The target is a DUF982 domain-containing protein from the Rhizobium/Agrobacterium group: MKRDTLRLFPAVTLVMEGAGEYRRIDSVQSATKTLLEHWPIEDGEEYLSAIKVCLDAMMGTVHPSAAREALIKAAAEAGVSVMQ

The starting binder is a nanobody: QVQLVESGGGLVQPGGSLRLSCAASGFTFEKYEVHLLGWFRQAPGQGLEAVAAIFLKIGFLYYADSVKGRFTISRDNSKNTLYLQMNSLRAEDTAVYYCAAMAFSKGDDPDMPGYWGQGTLVTVSS

The site is mostly helical. Target Leu36, Tyr47, Leu48, Ile51, Leu55, Met58 and Met59 offer nonpolar surface, accompanied by charged residues such as Lys33, Glu37, Glu42, Lys52 and Asp56. The nanobody meets the site with all three CDR loops and part of its framework.

Nothing here has been measured: structures and binding effects alike are a model's predictions. Numbering runs sequentially along each chain, not by an antibody scheme. Each step changes the binder and is compared with the best design so far, called the reference.

## Step 1: Leu36 and Asp109

The binder takes isoleucine in place of Leu36, which rests on target Leu55, and serine in place of Asp109, which has no stable partner. Predicted affinity is much higher, and this variant becomes the reference.

Binder Ile36 now meets target Leu36, while Ser109 grazes target Leu6 and Gln29. Isoleucine branches closer to the backbone and may fit better, or removing a charge may help CDR3 settle. Neither change can be credited alone.

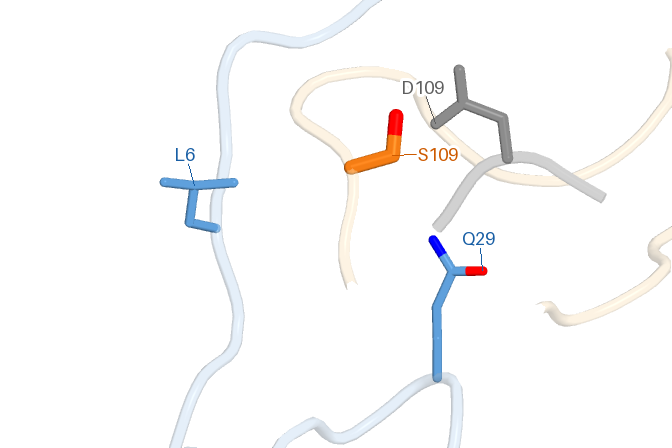
Serine (orange) in place of Asp109 (gray) near target Leu6 and Gln29 (blue), with the old binder laid onto the new pose. Dashes in these pictures mark polar contacts in a single prediction; some don't hold up in repeat predictions, and the text doesn't count them.

## Step 2: Ile36 and Lys57

Leucine returns in place of Ile36, which touches target Leu36, along with arginine in place of Lys57, which hydrogen-bonds to the backbone of target Glu37. The modelled interaction gets much weaker.

In a shifted pose, the leucine only brushes target Leu55, and Arg57 lies against target Glu37 without that bond. This is consistent with a preference for isoleucine at position 36, though the arginine may share the blame.

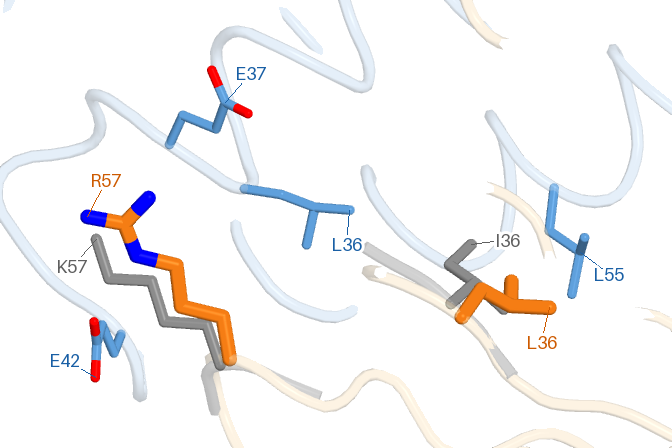
Leucine in place of Ile36 and arginine in place of Lys57, with target Leu36, Glu37 and Leu55.

## Step 3: Ile58

Next comes methionine in place of Ile58, a CDR2 residue seated against target Glu42 and Tyr47. Predicted affinity is far lower, so the reference stands.

Met58 reaches the same partners, but the binder moves and loses contacts elsewhere, including that of its Phe60 with target Lys52. A long, flexible side chain may locate the loop less precisely than a compact, branched one.

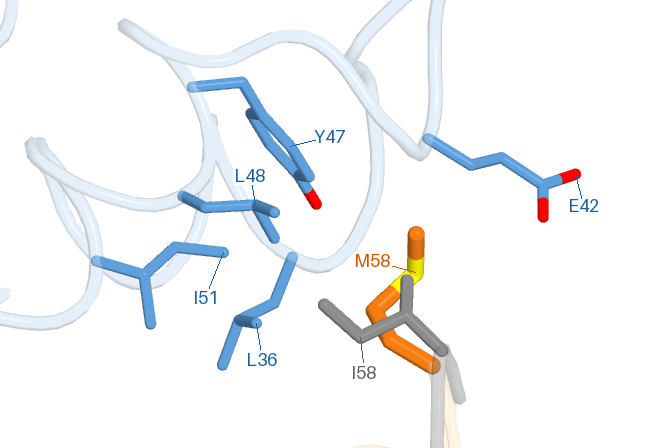
Methionine in place of Ile58, beside target Glu42 and Tyr47.

## Step 4: Phe104 and Pro113

CDR3 receives methionine in place of Phe104 and threonine in place of Pro113. The phenylalanine spans target Gln29, Thr32, Lys33, Leu36 and Met58, and the proline also touches that methionine. Predicted affinity is about the same, and neither change is kept.

Met104 retains target Thr32 and Lys33, while Thr113 has no lasting contact. Binder Met102 settles onto target Leu55 and Met59, which may offset the losses.

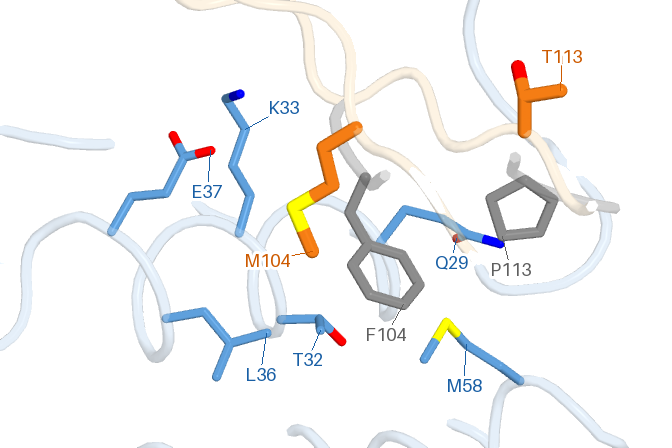
Methionine in place of Phe104 and threonine in place of Pro113, with target Thr32, Lys33 and Met58.

## Step 5: Ile36

This step puts phenylalanine in place of Ile36, the CDR1 residue lying against target Leu36. The result is a much weaker modelled interaction.

The ring contacts target Leu55 instead, the pose moves, and binder Tyr62 loses target Leu55 and Asp56. Both side chains are hydrophobic, so shape is the likely issue: the larger ring may not fit without displacing the binder.

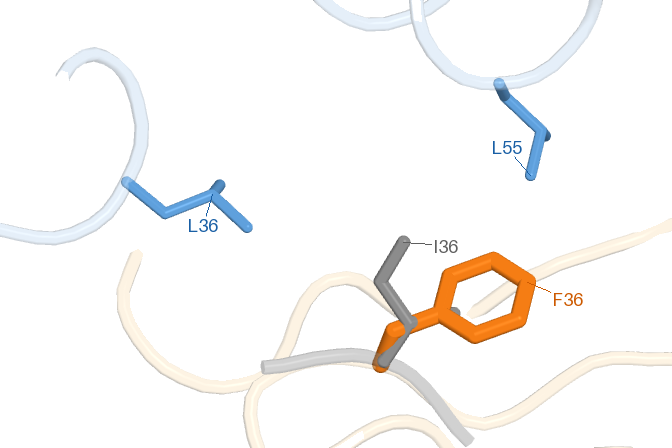
Phenylalanine in place of Ile36, with target Leu36 and Leu55.

## Step 6: Met102 and Gly107

The changes are phenylalanine in place of Met102 and threonine in place of Gly107, both in CDR3. The methionine skims target Leu55, Met58 and Met59, and the glycine backbone hydrogen-bonds to target Ser27. The modelled interaction holds roughly level, and the reference stays.

Phe102 rests on target Met59, and the Thr107 backbone bonds to target Lys33. The loop seems to exchange one set of contacts for another of similar worth.

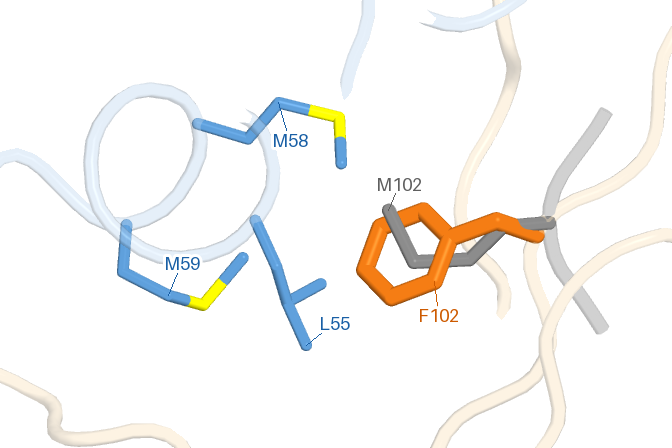
Phenylalanine in place of Met102, near target Leu55, Met58 and Met59.

## Step 7: His35

CDR1 gets tyrosine in place of His35, which lies against target Leu36 and Glu37 and hydrogen-bonds to the latter. Predicted affinity is lower.

Tyr35 keeps only target Leu36. The longer side chain probably cannot position its hydroxyl to replace the histidine's bond to the glutamate.

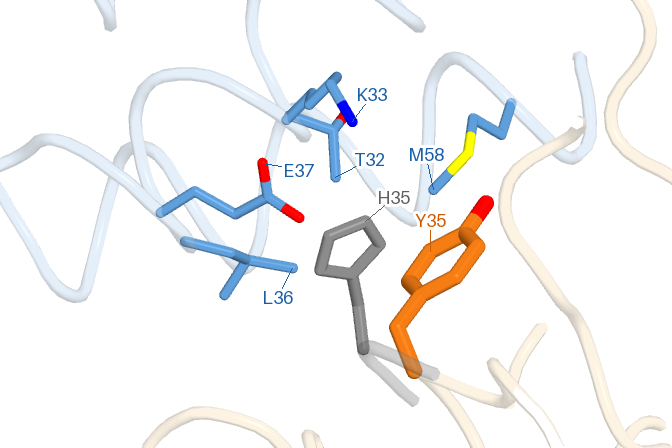
Tyrosine in place of His35, beside target Leu36 and Glu37.

## Step 8: Tyr62

Here CDR2 carries valine in place of Tyr62, which touches target Lys52 and Leu55 and hydrogen-bonds to target Asp56. There is little difference in predicted affinity, and tyrosine is retained.

Val62 contacts only target Lys52, while the CDR3 backbone gains bonds to target Lys33. Either those compensate, or the tyrosine's bond is worth little, as is common where water competes for the same partners.

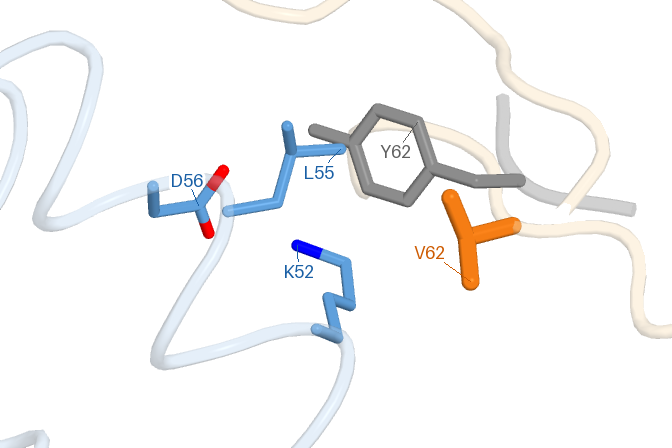
Valine in place of Tyr62, with target Lys52, Leu55 and Asp56.

## Step 9: Ala53

Glycine in place of Ala53 removes a CDR2 methyl group that lightly touches target Leu55. The modelled interaction gets weaker.

Gly53 makes no consistent contact, and in the altered pose binder Phe104 leaves target Gln29 and Met58. The methyl may fill a small gap, or glycine's extra backbone freedom may loosen CDR2.

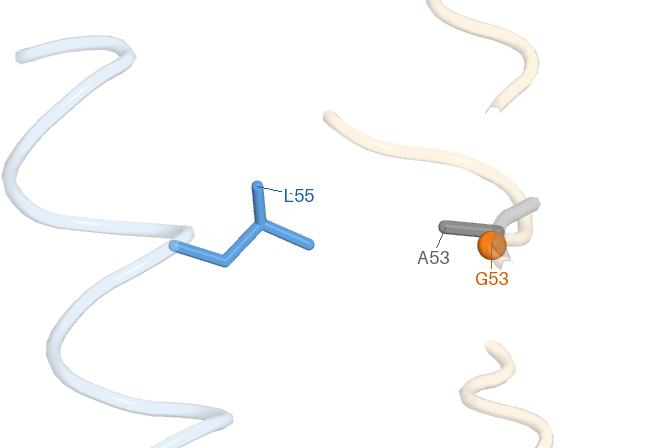
Glycine in place of Ala53, near target Leu55.

## Step 10: Tyr62

The binder now has asparagine in place of Tyr62, the partner of target Lys52, Leu55 and Asp56. Predicted affinity is essentially unchanged, so the reference remains.

Like valine, Asn62 keeps only target Lys52. With both a polar and a nonpolar replacement tolerated, the ring and its hydrogen bond appear dispensable in this reference.

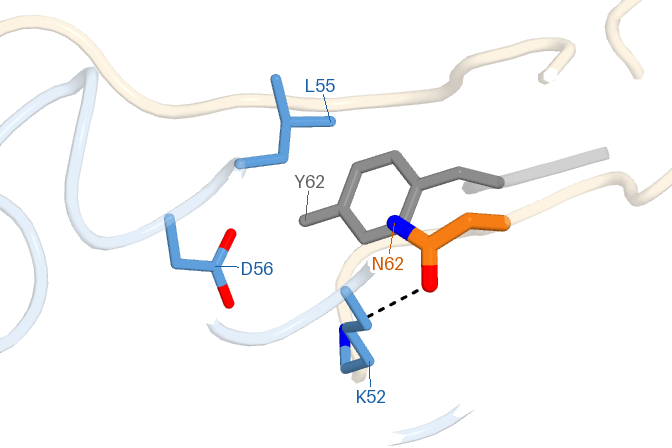
Asparagine in place of Tyr62, with target Lys52, Leu55 and Asp56.

## Step 11: Ile58 and Ser109

This variant pairs leucine in place of Ile58, which sits on target Glu42 and Tyr47, with threonine in place of Ser109, which grazes target Leu6 and Gln29. Its modelled interaction is far weaker.

Leu58 keeps both partners and adds target Leu36, while Thr109 brushes target Lys33. However, the binder shifts, and its His35 loses target Leu36. Altered branching at position 58 is a plausible cause, but the threonine cannot be excluded.

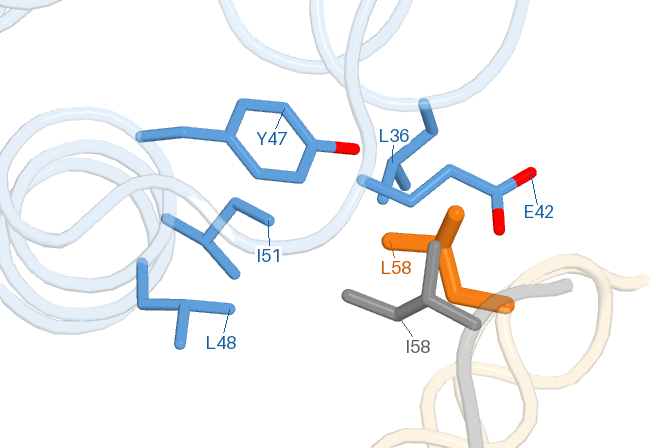
Leucine in place of Ile58, among target Leu36, Glu42 and Tyr47.

## Step 12: Ile58

Glutamate goes in place of Ile58, at the contact with target Glu42 and Tyr47. Predicted affinity comes out much lower.

The model finds no reliable pose, so new contacts cannot be described. Repulsion from target Glu42 and the cost of burying a charge are reasonable guesses.

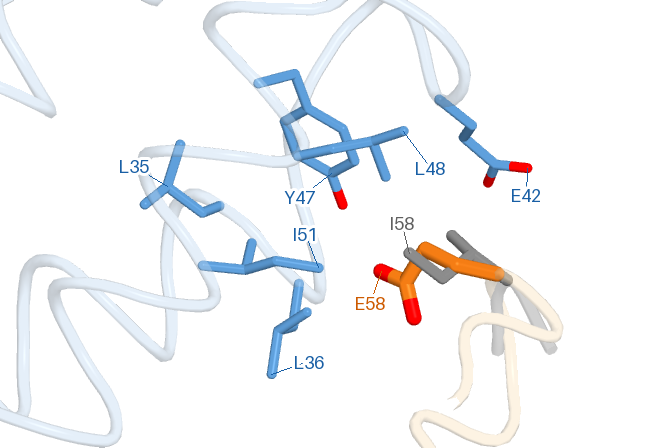
Glutamate in place of Ile58, with the variant laid onto the earlier design's pose near target Glu42 and Tyr47.

## Step 13: Ile58

Lysine in place of Ile58 brings a positive charge to the same contact with target Glu42 and Tyr47. The modelled interaction weakens sharply.

Lys58 lies against target Leu36, losing both original partners and forming no salt bridge. Since either charge fares badly, the position probably depends on nonpolar fit more than on charge pairing.

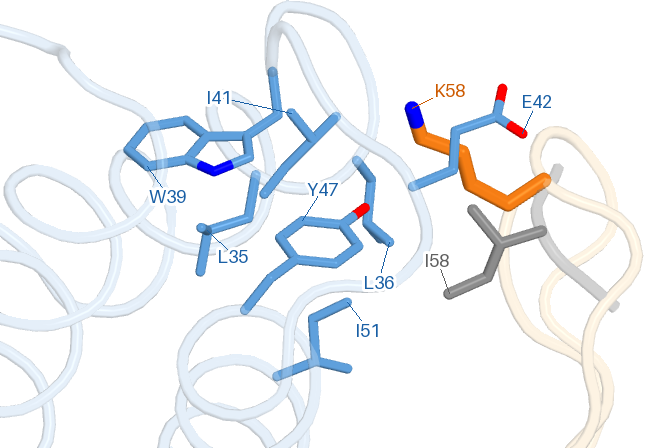
Lysine in place of Ile58, with target Leu36, Glu42 and Tyr47.

## Step 14: Pro113

CDR3 takes tyrosine in place of Pro113, which rests on target Met58. Predicted affinity is higher, making this the new reference.

Tyr113 lies against Lys2 and Asp4 at the target's N-terminus. The pose adjusts: binder Met102 gains target Met59 and the Ser105 backbone bonds to target Lys33, although binder Ile36, Leu48 and Lys57 lose contacts. The ring's reach probably helps, and so may release from proline's backbone constraint.

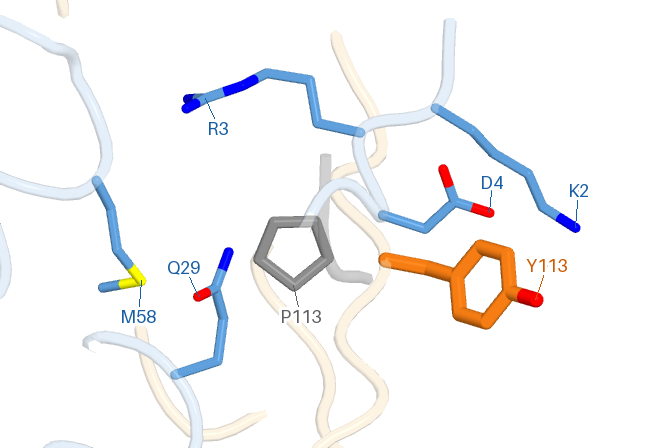
Tyrosine in place of Pro113, with target Lys2, Arg3, Asp4 and Met58.

## Step 15: Phe29

The change is serine in place of Phe29, a CDR1 residue with no persistent target contact. The modelled interaction gets stronger, and serine joins the reference.

Ser29 also stays off the target, though binder Leu48 regains target Met59. The contacts do little to explain the gain, which may be an indirect effect on loop shape.

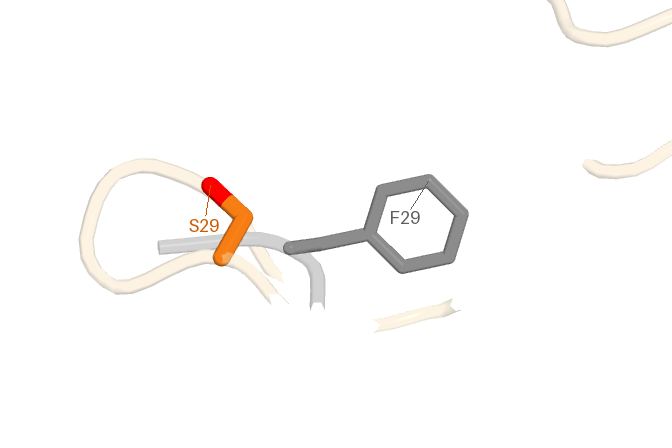
Serine in place of Phe29, with no target residue close enough to draw.

## Step 16: Tyr62

Arginine is tried in place of Tyr62, which still touches target Lys52 and Leu55 and bonds to target Asp56. Predicted affinity is far lower.

Arg62 forms a salt bridge with target Asp56, but the ring's packing disappears, and binder Leu48, Ala50 and Ile58 lose contacts too. Valine and asparagine are tolerated in the earlier reference, so the likelier problem is arginine itself, perhaps its length or its charge near target Lys52.

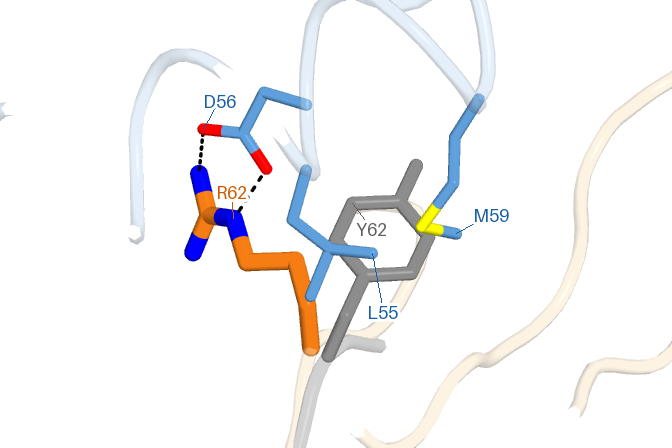
Arginine in place of Tyr62 near target Leu55, Asp56 and Met59, with the old binder laid onto the new pose.

## Step 17: Ile58

Glutamine in place of Ile58 puts a neutral, polar group where the binder meets target Glu42 and Tyr47. The modelled interaction is weaker, and isoleucine stays.

Gln58 leaves both partners to touch target Leu36 and hydrogen-bond to its backbone. That bond apparently does not repay the loss of isoleucine's fit.

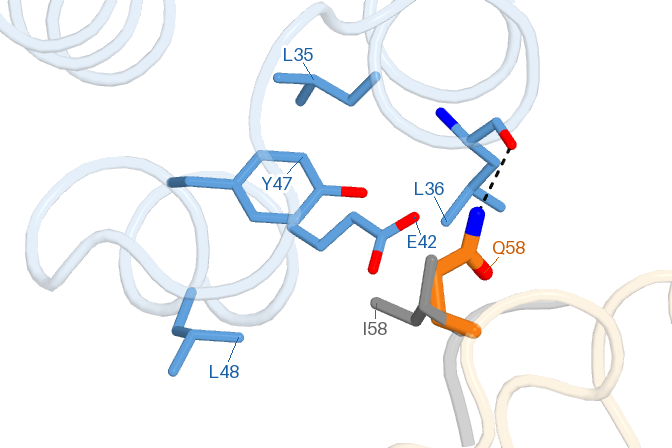
Glutamine in place of Ile58, with target Leu36, Glu42 and Tyr47.

## The best design and what the target favors

The best design overall comes from step 15: QVQLVESGGGLVQPGGSLRLSCAASGFTSEKYEVHILGWFRQAPGQGLEAVAAIFLKIGFLYYADSVKGRFTISRDNSKNTLYLQMNSLRAEDTAVYYCAAMAFSKGDSPDMYGYWGQGTLVTVSS

It differs from the start by Ser29, Ile36, Ser109 and Tyr113. Its predicted affinity is much higher, and its interface is modelled with confidence.

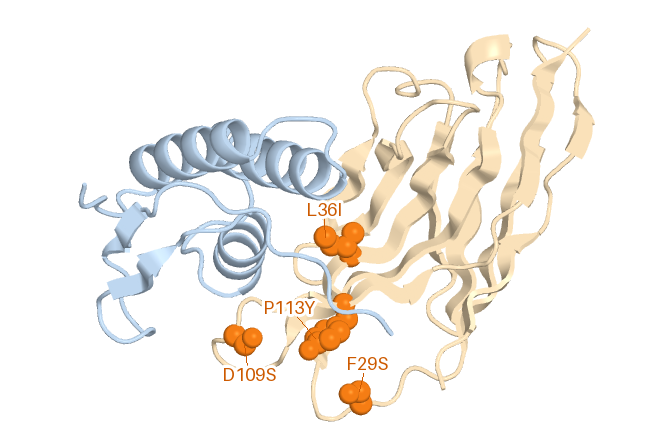
The whole final complex, with the target pale blue, the binder pale orange and side chains that differ from the start as orange spheres.

The predictions favor nonpolar cover for the target's helices. Binder Phe40, Leu48, Ala50, Phe55 and Met102 gather around target Leu55 and Met59, while Phe60 meets target Leu48 and Lys52. CDR3 adds backbone bonds to target Lys33 and follows the N-terminus, where Asp111 pairs with target Arg3 and Tyr113 now rests on target Met1 and Arg3. Many of these positions are never varied, so their individual worth is unknown.

Among the binder positions tested, the predictions favor isoleucine at 58 and 36, histidine at 35 for its bond to target Glu37, alanine over glycine at 53, tyrosine at 113 and serine at 29. Serine at 109 is supported only in combination. Position 62 accepts smaller neutral residues, and 102, 104 and 107 tolerate the paired changes tried. The predictions argue against large aromatic rings at 35 and 36, arginine at 62, and charged, polar or more flexible side chains at 58, even when a replacement offers a new hydrogen bond or salt bridge.